# What a THAP-type domain asks of a small binder

What is the target? It is a THAP-type domain-containing protein from Nymphalidae, the brush-footed butterflies, and the sequence shown may be only one domain of it. THAP domains are known as zinc-dependent DNA-binding modules.

Target sequence: MSFSQGLIKMKENDDSRAKSTPIAMVAPELKQNTDDTEITKTCAVLGCEESKNIDSELFFRFPEDANLRQIWTDLTGRNNWTPTDYSYICVQHFSVDCFECNADNMVVLNSKAVPSLKLPKHVLEVIFLSV

What is the starting design? It is a 68-residue minibinder with three helices and a flexible-looking first stretch.

Starting binder sequence: QNNFAMSKDKLIKIFKKLVRKIKKKGYIEEAEELEKLFSESSIDNPYSIFALVLEAVRRLVEIIKKKQ

Here is the predicted structure of the unmutated complex.
């Protein structure tokens, strides 16, 4: 049975499993929540509201390489914005080809991956005009 | 660097959680279709399971956007 047939029917998906580390906040009770108290990460791609329903484990930090990091930043479509250590792009924006299995048989994001899916329209317009 | 690294077992857990969410939204047939795809996939190949996770994410997002 081909995986491609599943794709035909289902294109979009979601969510959730923000699971997290200890919180040093004053909130007396929230730090022991069993359900993803550590919460949703926010996707940096402009207009990506669906990321609120995506598991926090399916969010990716910006690369450390300055050139690649700038490429991801430009593709978010945000103006006058620079990523921090808490900035992420969620899995919806990456083709499956951005992922590979490493020597330990684990799926990883490859080191040259760039987001390409569900980008803001104005970003796509710039790409079309460049050639 | 990004430290995303997912074992097969972790991907299976995420997939099952996604299917459960789709069922809770009332989309039983879509969830059962995903379960069928999972049963037909190569469970020894974590890349194949990850592709199913991506498909499940895509379906759940569409369900939430449609907002019956």
């Amino acid at each position: 049975m081909s995986f491609s047939q599943g794709l035909i029917k289902m294109k979009e998906n979601d969510d959730s499993r923000a699971k997290s580390t200890p919180i040093a906040m004053v909130a007396p009770e929230l730090k022991q929540n069993t359900d993803d108290t550590e919460i949703t990460k926010t996707c940096a791609v402009l207009g990506c509201e669906e990321s609120k329903n995506i598991d926090s484990e399916l969010f990716f930090r910006f690369p450390e390489d300055a050139n690649l990091r700038q490429i991801w930043t430009d593709l978010t479509g945000r103006n006058n914005w620079t990523p921090t250590d808490y900035s992420y792009i969620c899995v919806q924006h990456f083709s499956v080809d951005c992922f590979e299995c490493n020597a330990d048989n684990m799926v990883v994001l490859n080191s040259k991956a760039v987001p390409s899916l569900k980008l803001p329209k104005h970003v796509l317009e710039v790409i079309f005009l460049s050639v | 660097q990004n430290n995303f690294a997912m074992s097969k077992d972790k991907l299976i857990k995420i997939f099952k959680k996604l299917v459960r969410k789709i069922k809770k939204k009332g989309y039983i047939e879509e969830a059962e279709e995903l379960e069928k795809l999972f049963s037909e996939s190569s469970i020894d190949n974590p890349y194949s399971i990850f592709a199913l996770v991506l498909e499940a994410v895509r379906r759940l997002v569409e369900i939430i956007k449609k907002k019956q």

How far can the results be trusted? Every structure and every outcome below comes from computation, not from a laboratory measurement, so whether any of these designs really binds is unknown.

How does the starting design sit? In the model, binder helix 3 lies along a largely nonpolar patch of the target. There, binder F50 touches target F99 and V107, binder L54 meets target V91 and V96, and binder Y47 rests on target V96, F99 and E100 while its side chain hydrogen-bonds to the backbone of V96. Binder helix 1 covers a more acidic edge: K10 and K17 form salt bridges with target E57 and D55, while L11 touches target V107. The binder's first loop completes the interface, with F4 against several nonpolar target residues and M6 pairing backbone to backbone with target V107.

How are the mutants compared? Each one is judged against the reference, meaning the best design so far. A mutant predicted to bind better becomes the new reference; otherwise the reference stays as it is.

## 1. F50→Y + A51→V

What happens when these two neighbors in binder helix 3 change together?

Result: The mutant is predicted to bind worse, and the reference stays. Y50 still touches target F99 and V107, as F50 did, and residue 51 stays at the margin near target V96 either way. The modelled pose shifts, and binder F4 loses target V107. One possible reason is that tyrosine brings a polar hydroxyl to a nonpolar patch.

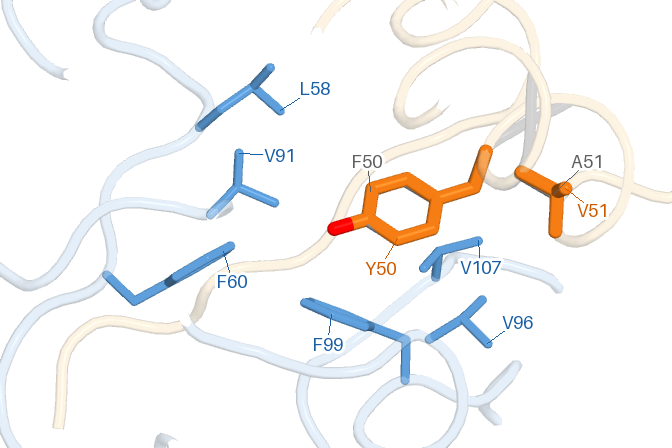
F50→Y and A51→V near target L58, F60, V91, V96, F99 and V107, with the old binder laid onto the new pose, old side chains gray, new ones orange and target residues blue. These views use one predicted model apiece and draw its polar contacts as dashes; the text goes by what most predictions agree on, which may be fewer bonds.

## 2. A5→V + F50→V

Can valine serve both in the first loop and in the middle of helix 3?

Result: By the model, this mutant is less likely to bind, so the reference is kept. Yet the contacts grow: V5 reaches target V108 as well as M106, and V50 adds target V96 to F99 and V107. The contact list therefore doesn't explain the loss. Valine is much smaller than phenylalanine, which may leave the patch less well filled.

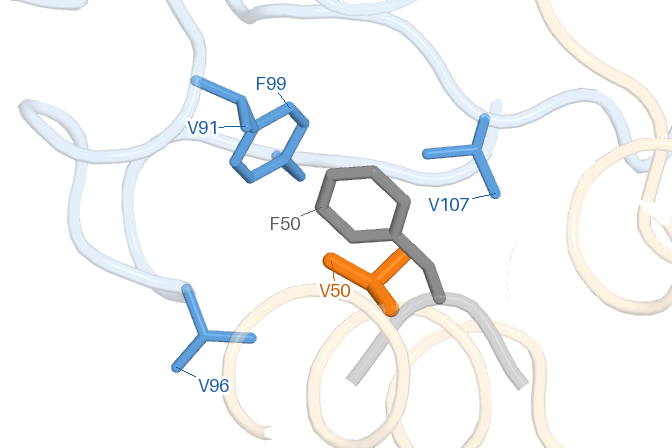
F50→V beside target V91, V96, F99 and V107.

## 3. L11→F + R59→P

What do a larger side chain in helix 1 and a proline in helix 3 do together?

Result: The pair is predicted to destabilize the complex strongly, and neither mutation is carried forward. F11 keeps the contact with target V107 that L11 had, and residue 59 has no steady target contact before or after. Elsewhere, binder Y47 loses target E100, while N2, L60 and I64 each gain a contact. Proline fits poorly inside a helix, so P59 may be part of the problem, but the two effects can't be separated here.

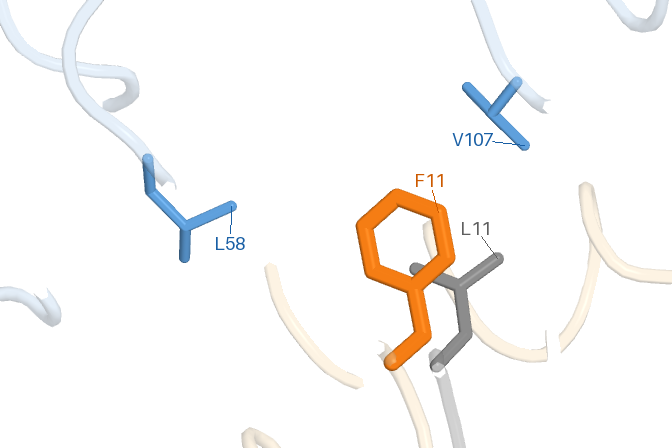
L11→F beside target L58 and V107.

## 4. L52→I + A56→Y

Do two helix 3 positions without steady target contacts matter?

Result: A predicted loss follows, and the reference doesn't change. Neither the old nor the new side chains hold a steady contact with the target, although the pose shifts. The contacts don't explain the result. What can be said is that tyrosine is far bulkier than alanine, which may disturb the binder itself.

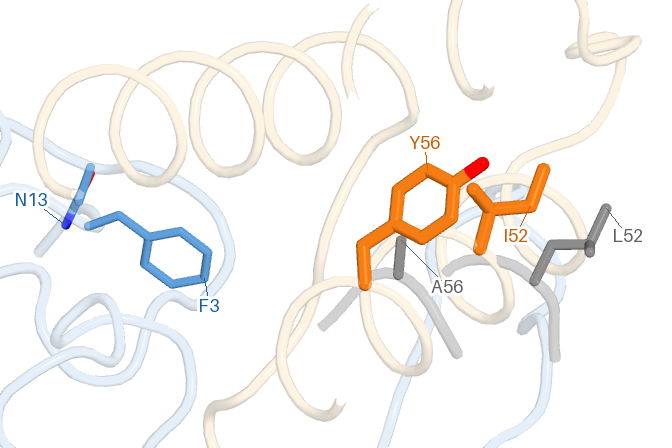
L52→I and A56→Y, drawn with target F3 and N13.

## 5. E55→K + R59→I

What if charges change on helix 3, at residues that make no steady target contact?

Result: The mutant is predicted to bind about as well as the reference, which remains in place. Neither K55 nor I59 picks up a steady target contact, and the pose shifts somewhat. With no direct role at the interface before or after, a near-neutral outcome is unsurprising.

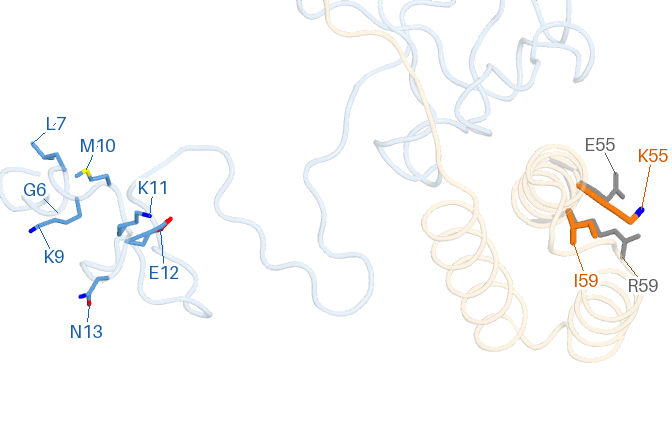
E55→K and R59→I, drawn with target G6, L7, K9, M10, K11, E12 and N13.

## 6. L11→E + E30→M

Can helix 1 carry an acidic residue at position 11 while helix 2 gains a methionine?

Result: The model makes this mutant far less likely to bind, and the reference holds. L11 touches target V107, whereas E30 has no steady target contact. The mutant's predicted placement is too uncertain to read new contacts from. A likely contributor is the negative charge that E11 would bring to a nonpolar neighbor, though E30→M changes at the same time.

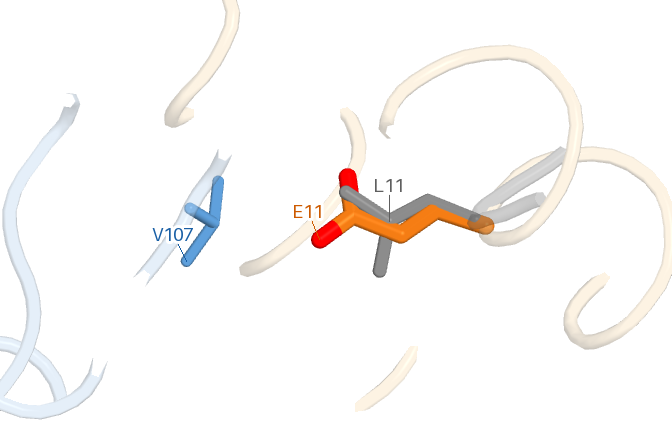
L11→E near target V107, with the variant laid onto the earlier design's pose.

## 7. L18→W + F50→H

How does the complex respond to a tryptophan in helix 1 and a histidine in helix 3?

Result: There is a large predicted loss, so both mutations are left behind. W18 gains target N53 and I54, and binder K21 gains a salt bridge with target D55. In exchange, binder I64 loses N53 and K65 loses E50. H50 still touches target F99 and V107, but histidine is more polar than phenylalanine, which may suit this nonpolar patch poorly.

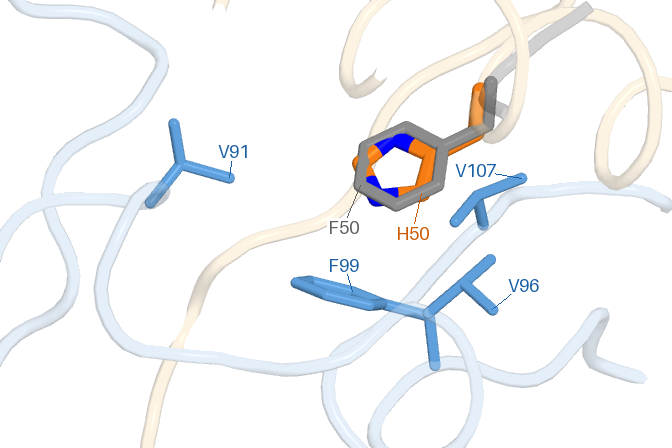
F50→H beside target V91, V96, F99 and V107.

## 8. A5→P + K10→L

What changes when the loop gains a proline and helix 1 gives up a lysine?

Result: The mutant is predicted to bind better, and both mutations enter the new reference. P5 touches target V108 as well as M106. L10 stays against target E57 but loses K10's salt bridge with it. Binder N3 now contacts target F60 and its side chain hydrogen-bonds to the backbone of R61, while M6 also reaches F60; F4 gives up F60, F99 and V107. The rearranged loop may help, but nothing here shows which mutation matters more. Reaching V108 is not enough by itself, since V5 did so in a weaker-ranked mutant.

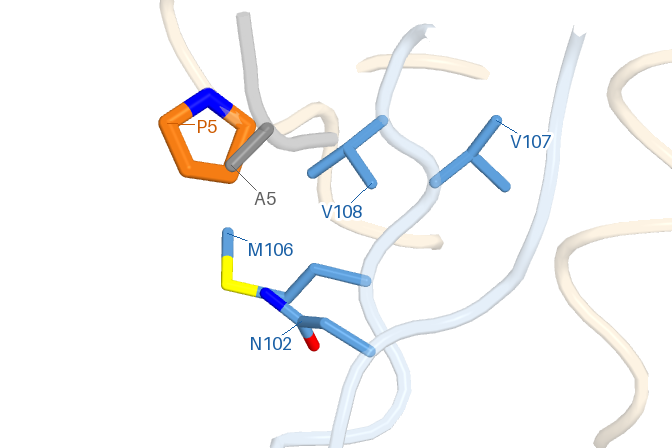
A5→P beside target N102, M106, V107 and V108.

## 9. P46→K + Y47→E

Can the start of helix 3 trade a proline and a tyrosine for two charged residues?

Result: This mutant is predicted to bind far worse, and the reference is retained. K46 adds hydrogen bonds to both the side chain and the backbone of target N105, and touches M106 and V107. E47, however, loses Y47's contacts with target V96, F99 and E100 and its hydrogen bond to the V96 backbone. Losing an aromatic side chain there, and placing a negative charge in the region of target E100, probably outweighs what K46 gains.

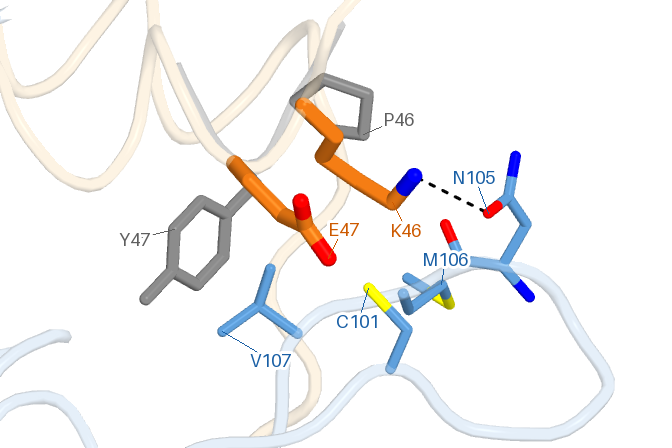
P46→K and Y47→E near target C101, N105, M106 and V107, with the old binder laid onto the new pose.

## 10. Q1→N + K17→R

What do a shorter first residue and an exchange of one basic residue for another bring?

Result: No real change is predicted, and the reference carries on as before. N1 loses Q1's contact with target R61 and its backbone hydrogen bond to E64. R17 keeps the salt bridge with target D55 and adds one with E57. The loss and the gain may roughly cancel.

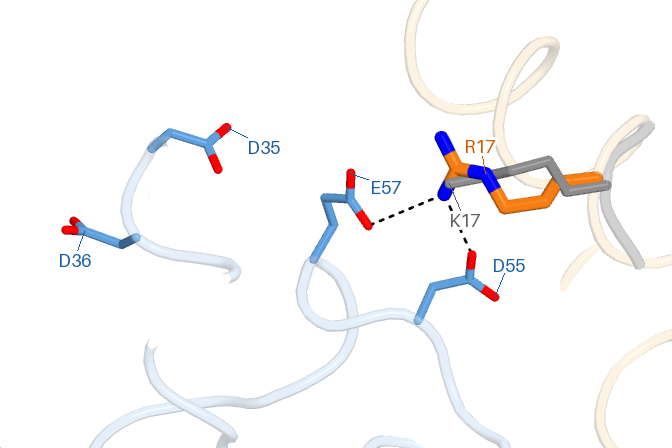
K17→R near target D35, D36, D55 and E57.

## 11. I14→L + I64→F

Are nonpolar residues interchangeable at these two positions, one in helix 1 and one in helix 3?

Result: By the model, the mutant is about as likely to bind as the reference, which isn't replaced. L14 keeps target D55 and L58 and adds E57, and F64 stays against target N53 as I64 did. Both positions remain nonpolar, which fits the small effect.

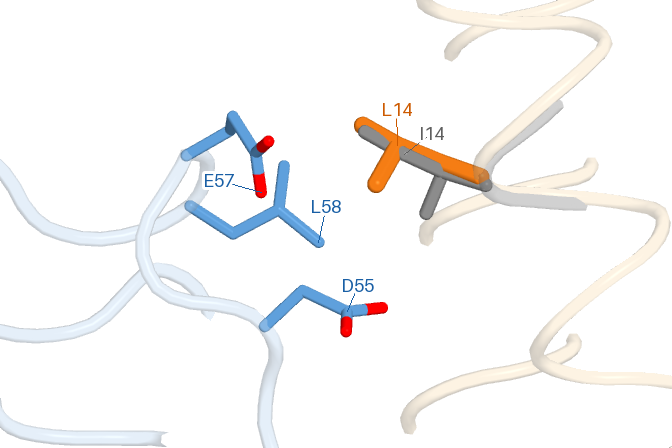
I14→L beside target D55, E57 and L58.

## 12. L54→Y + V61→Y

How does helix 3 fare with two added tyrosines?

Result: The prediction is level with the reference, so neither mutation is adopted. Y54 keeps target V91 and V96, adds S95, and its side chain hydrogen-bonds to the backbones of F94 and V96. Y61 keeps target E50 and adds K118. Against that, binder Y47 loses V96 and K65 loses E50. The new contacts may simply replace the old ones in value.

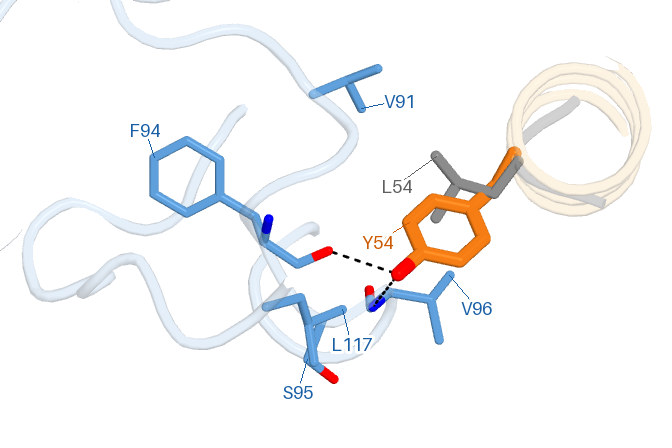
L54→Y near target V91, F94, S95, V96 and L117.

## 13. N2→R + P46→Y

Does a positive charge in the first loop pair well with a tyrosine at the start of helix 3?

Result: The mutant is predicted to destabilize the complex, and the reference stands. R2 gains salt bridges with target E64 and D85 and a side-chain hydrogen bond to the backbone of F62, but also comes near the like-charged R69. Y46 keeps target N105, as P46 did. Binder Y47 loses E100, and F50 loses V91 and V96. Repulsion from R69 may offset some of the gains, but the contacts don't settle the matter.

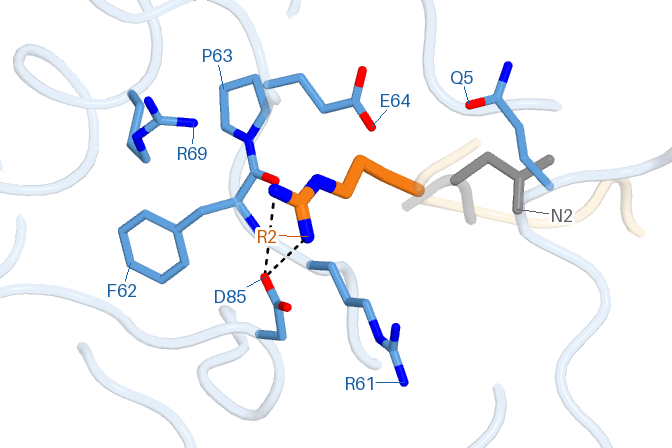
N2→R near target Q5, R61, F62, P63, E64, R69 and D85.

## 14. F50→Y + I64→L

What does tyrosine do at position 50 in the current reference, alongside a leucine further along helix 3?

Result: A large predicted loss results, and the reference is unchanged. Y50 keeps target F99 and V107 but gives up the V91 and V96 contacts that F50 makes in this reference. L64 holds on to target N53, just as I64 did. The added polarity of tyrosine is again a plausible cause, although I64→L could contribute.

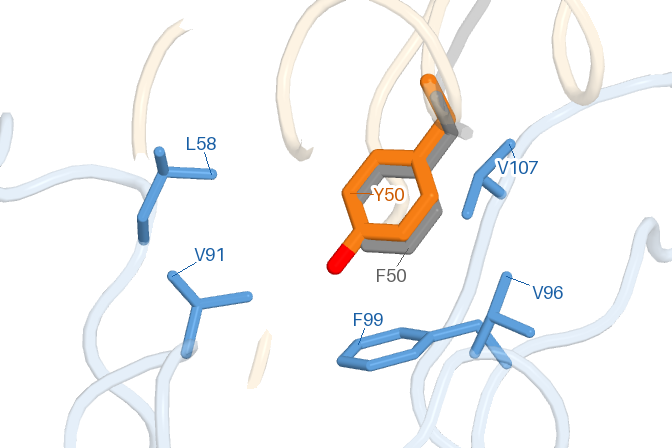
F50→Y near target L58, V91, V96, F99 and V107.

## 15. K17→R + Y47→W

Can one basic residue replace another while one aromatic residue replaces another?

Result: The pair is predicted to bind about equally well, and it isn't carried forward. R17 bridges target D55 and E57. W47 loses Y47's hydrogen bond to the V96 backbone but keeps V96, F99 and E100 and adds C101 and V107. A broad aromatic surface may make up for the missing hydrogen bond.

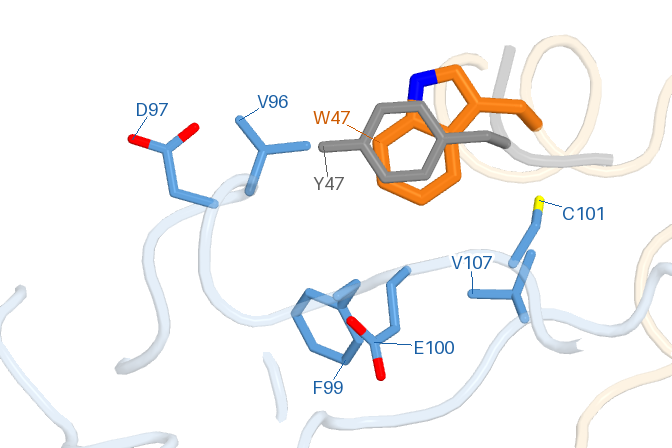
Y47→W near target V96, D97, F99, E100, C101 and V107.

## 16. L11→V + K17→V

What if helix 1 gets a smaller nonpolar residue at one position and loses a charge at another?

Result: Little difference is predicted, and the reference remains. V11 only grazes target V107, which L11 held more firmly, and V17 has no salt bridge with target D55. Small gains elsewhere, such as binder I14 with E57 and P46 with C101, may compensate. The K17 salt bridge seems not to be essential.

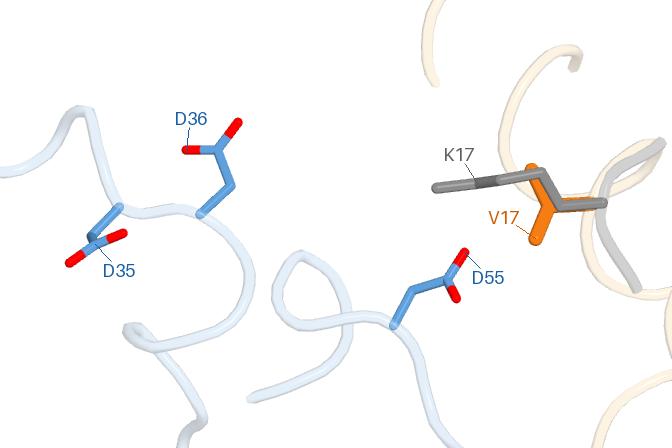
K17→V near target D35, D36 and D55.

## 17. L10→I + L11→F

Do two adjacent nonpolar changes in helix 1 alter the complex?

Result: The mutant is less likely to bind, by the model, and the reference is kept. I10 still touches target E57 and F11 still touches V107, so the direct contacts look preserved. Binder K21 loses its salt bridge with target D55. The greater bulk of F11 may be poorly accommodated, but I10 could also play a part.

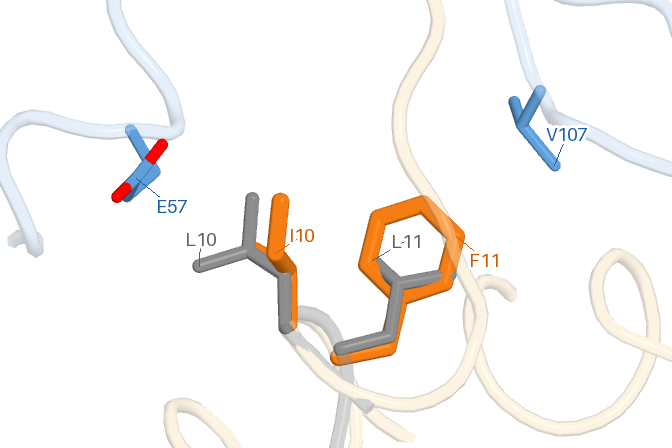
L10→I and L11→F near target E57 and V107, with the old binder laid onto the new pose.

## 18. F50→M + V61→L

What follows from two nonpolar exchanges in helix 3?

Result: A clear gain is predicted, and both mutations join the reference. M50 touches target F99 and V107 but not V91 or V96, which F50 also reached. L61 keeps target E50 and adds Q92, and binder L54 gains F99. Binder Y47 loses E100 and K65 loses E50, though K65 also moves away from the like-charged K118. Both new side chains are nonpolar, which may suit the patch, but their separate shares are unknown.

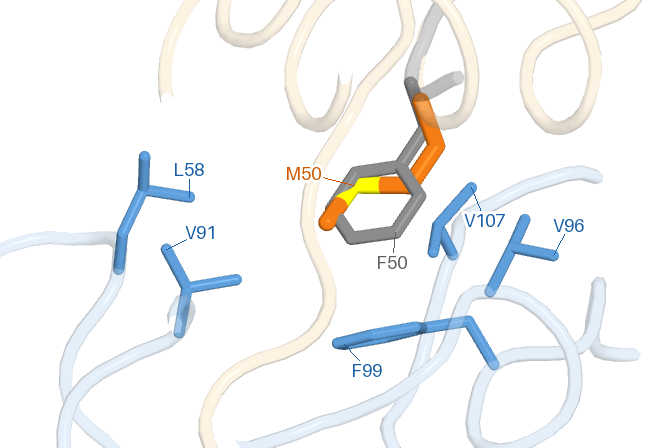
F50→M near target L58, V91, V96, F99 and V107.

## Which design comes out on top?

The last reference is the overall best. It carries A5→P, K10→L, F50→M and V61→L, and is predicted to bind better than the starting design.

Final binder sequence: QNNFPMSKDLLIKIFKKLVRKIKKKGYIEEAEELEKLFSESSIDNPYSIMALVLEAVRRLLEIIKKKQ

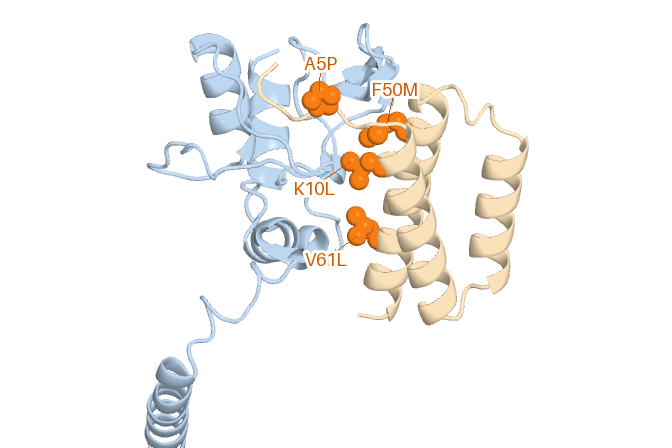
The whole final complex, with the target pale blue, the binder pale orange and the side chains that differ from the start shown as orange spheres.

## What does this target want from a binder?

Which positions carry the interface? Mostly those in helix 3 that face target V91, V96, F99 and V107. At binder position 50 the predictions favor a sizeable nonpolar side chain: methionine appears in a better mutant, while tyrosine, histidine and valine appear only in worse ones, always with a partner mutation. At position 47 they favor an aromatic residue, since tryptophan is tolerated and glutamate belongs to a much worse pair. Position 54 accepts leucine or tyrosine, and position 61 does well with leucine.

What suits helix 1? Position 11 favors a modest nonpolar residue: valine is tolerated, while phenylalanine and glutamate occur only in losing pairs. Leucine at position 10 and proline at position 5 arrive together in a better mutant, so their credit is shared. At position 17, lysine, arginine and valine all come out about level, so a salt bridge to target D55 looks optional.

What should be avoided? The predictions speak against polar or charged side chains on the nonpolar patch, and they give reason for caution about a proline inside helix 3. They also warn against counting contacts: K46 and R2 both gain hydrogen bonds, yet their mutants are predicted to bind worse.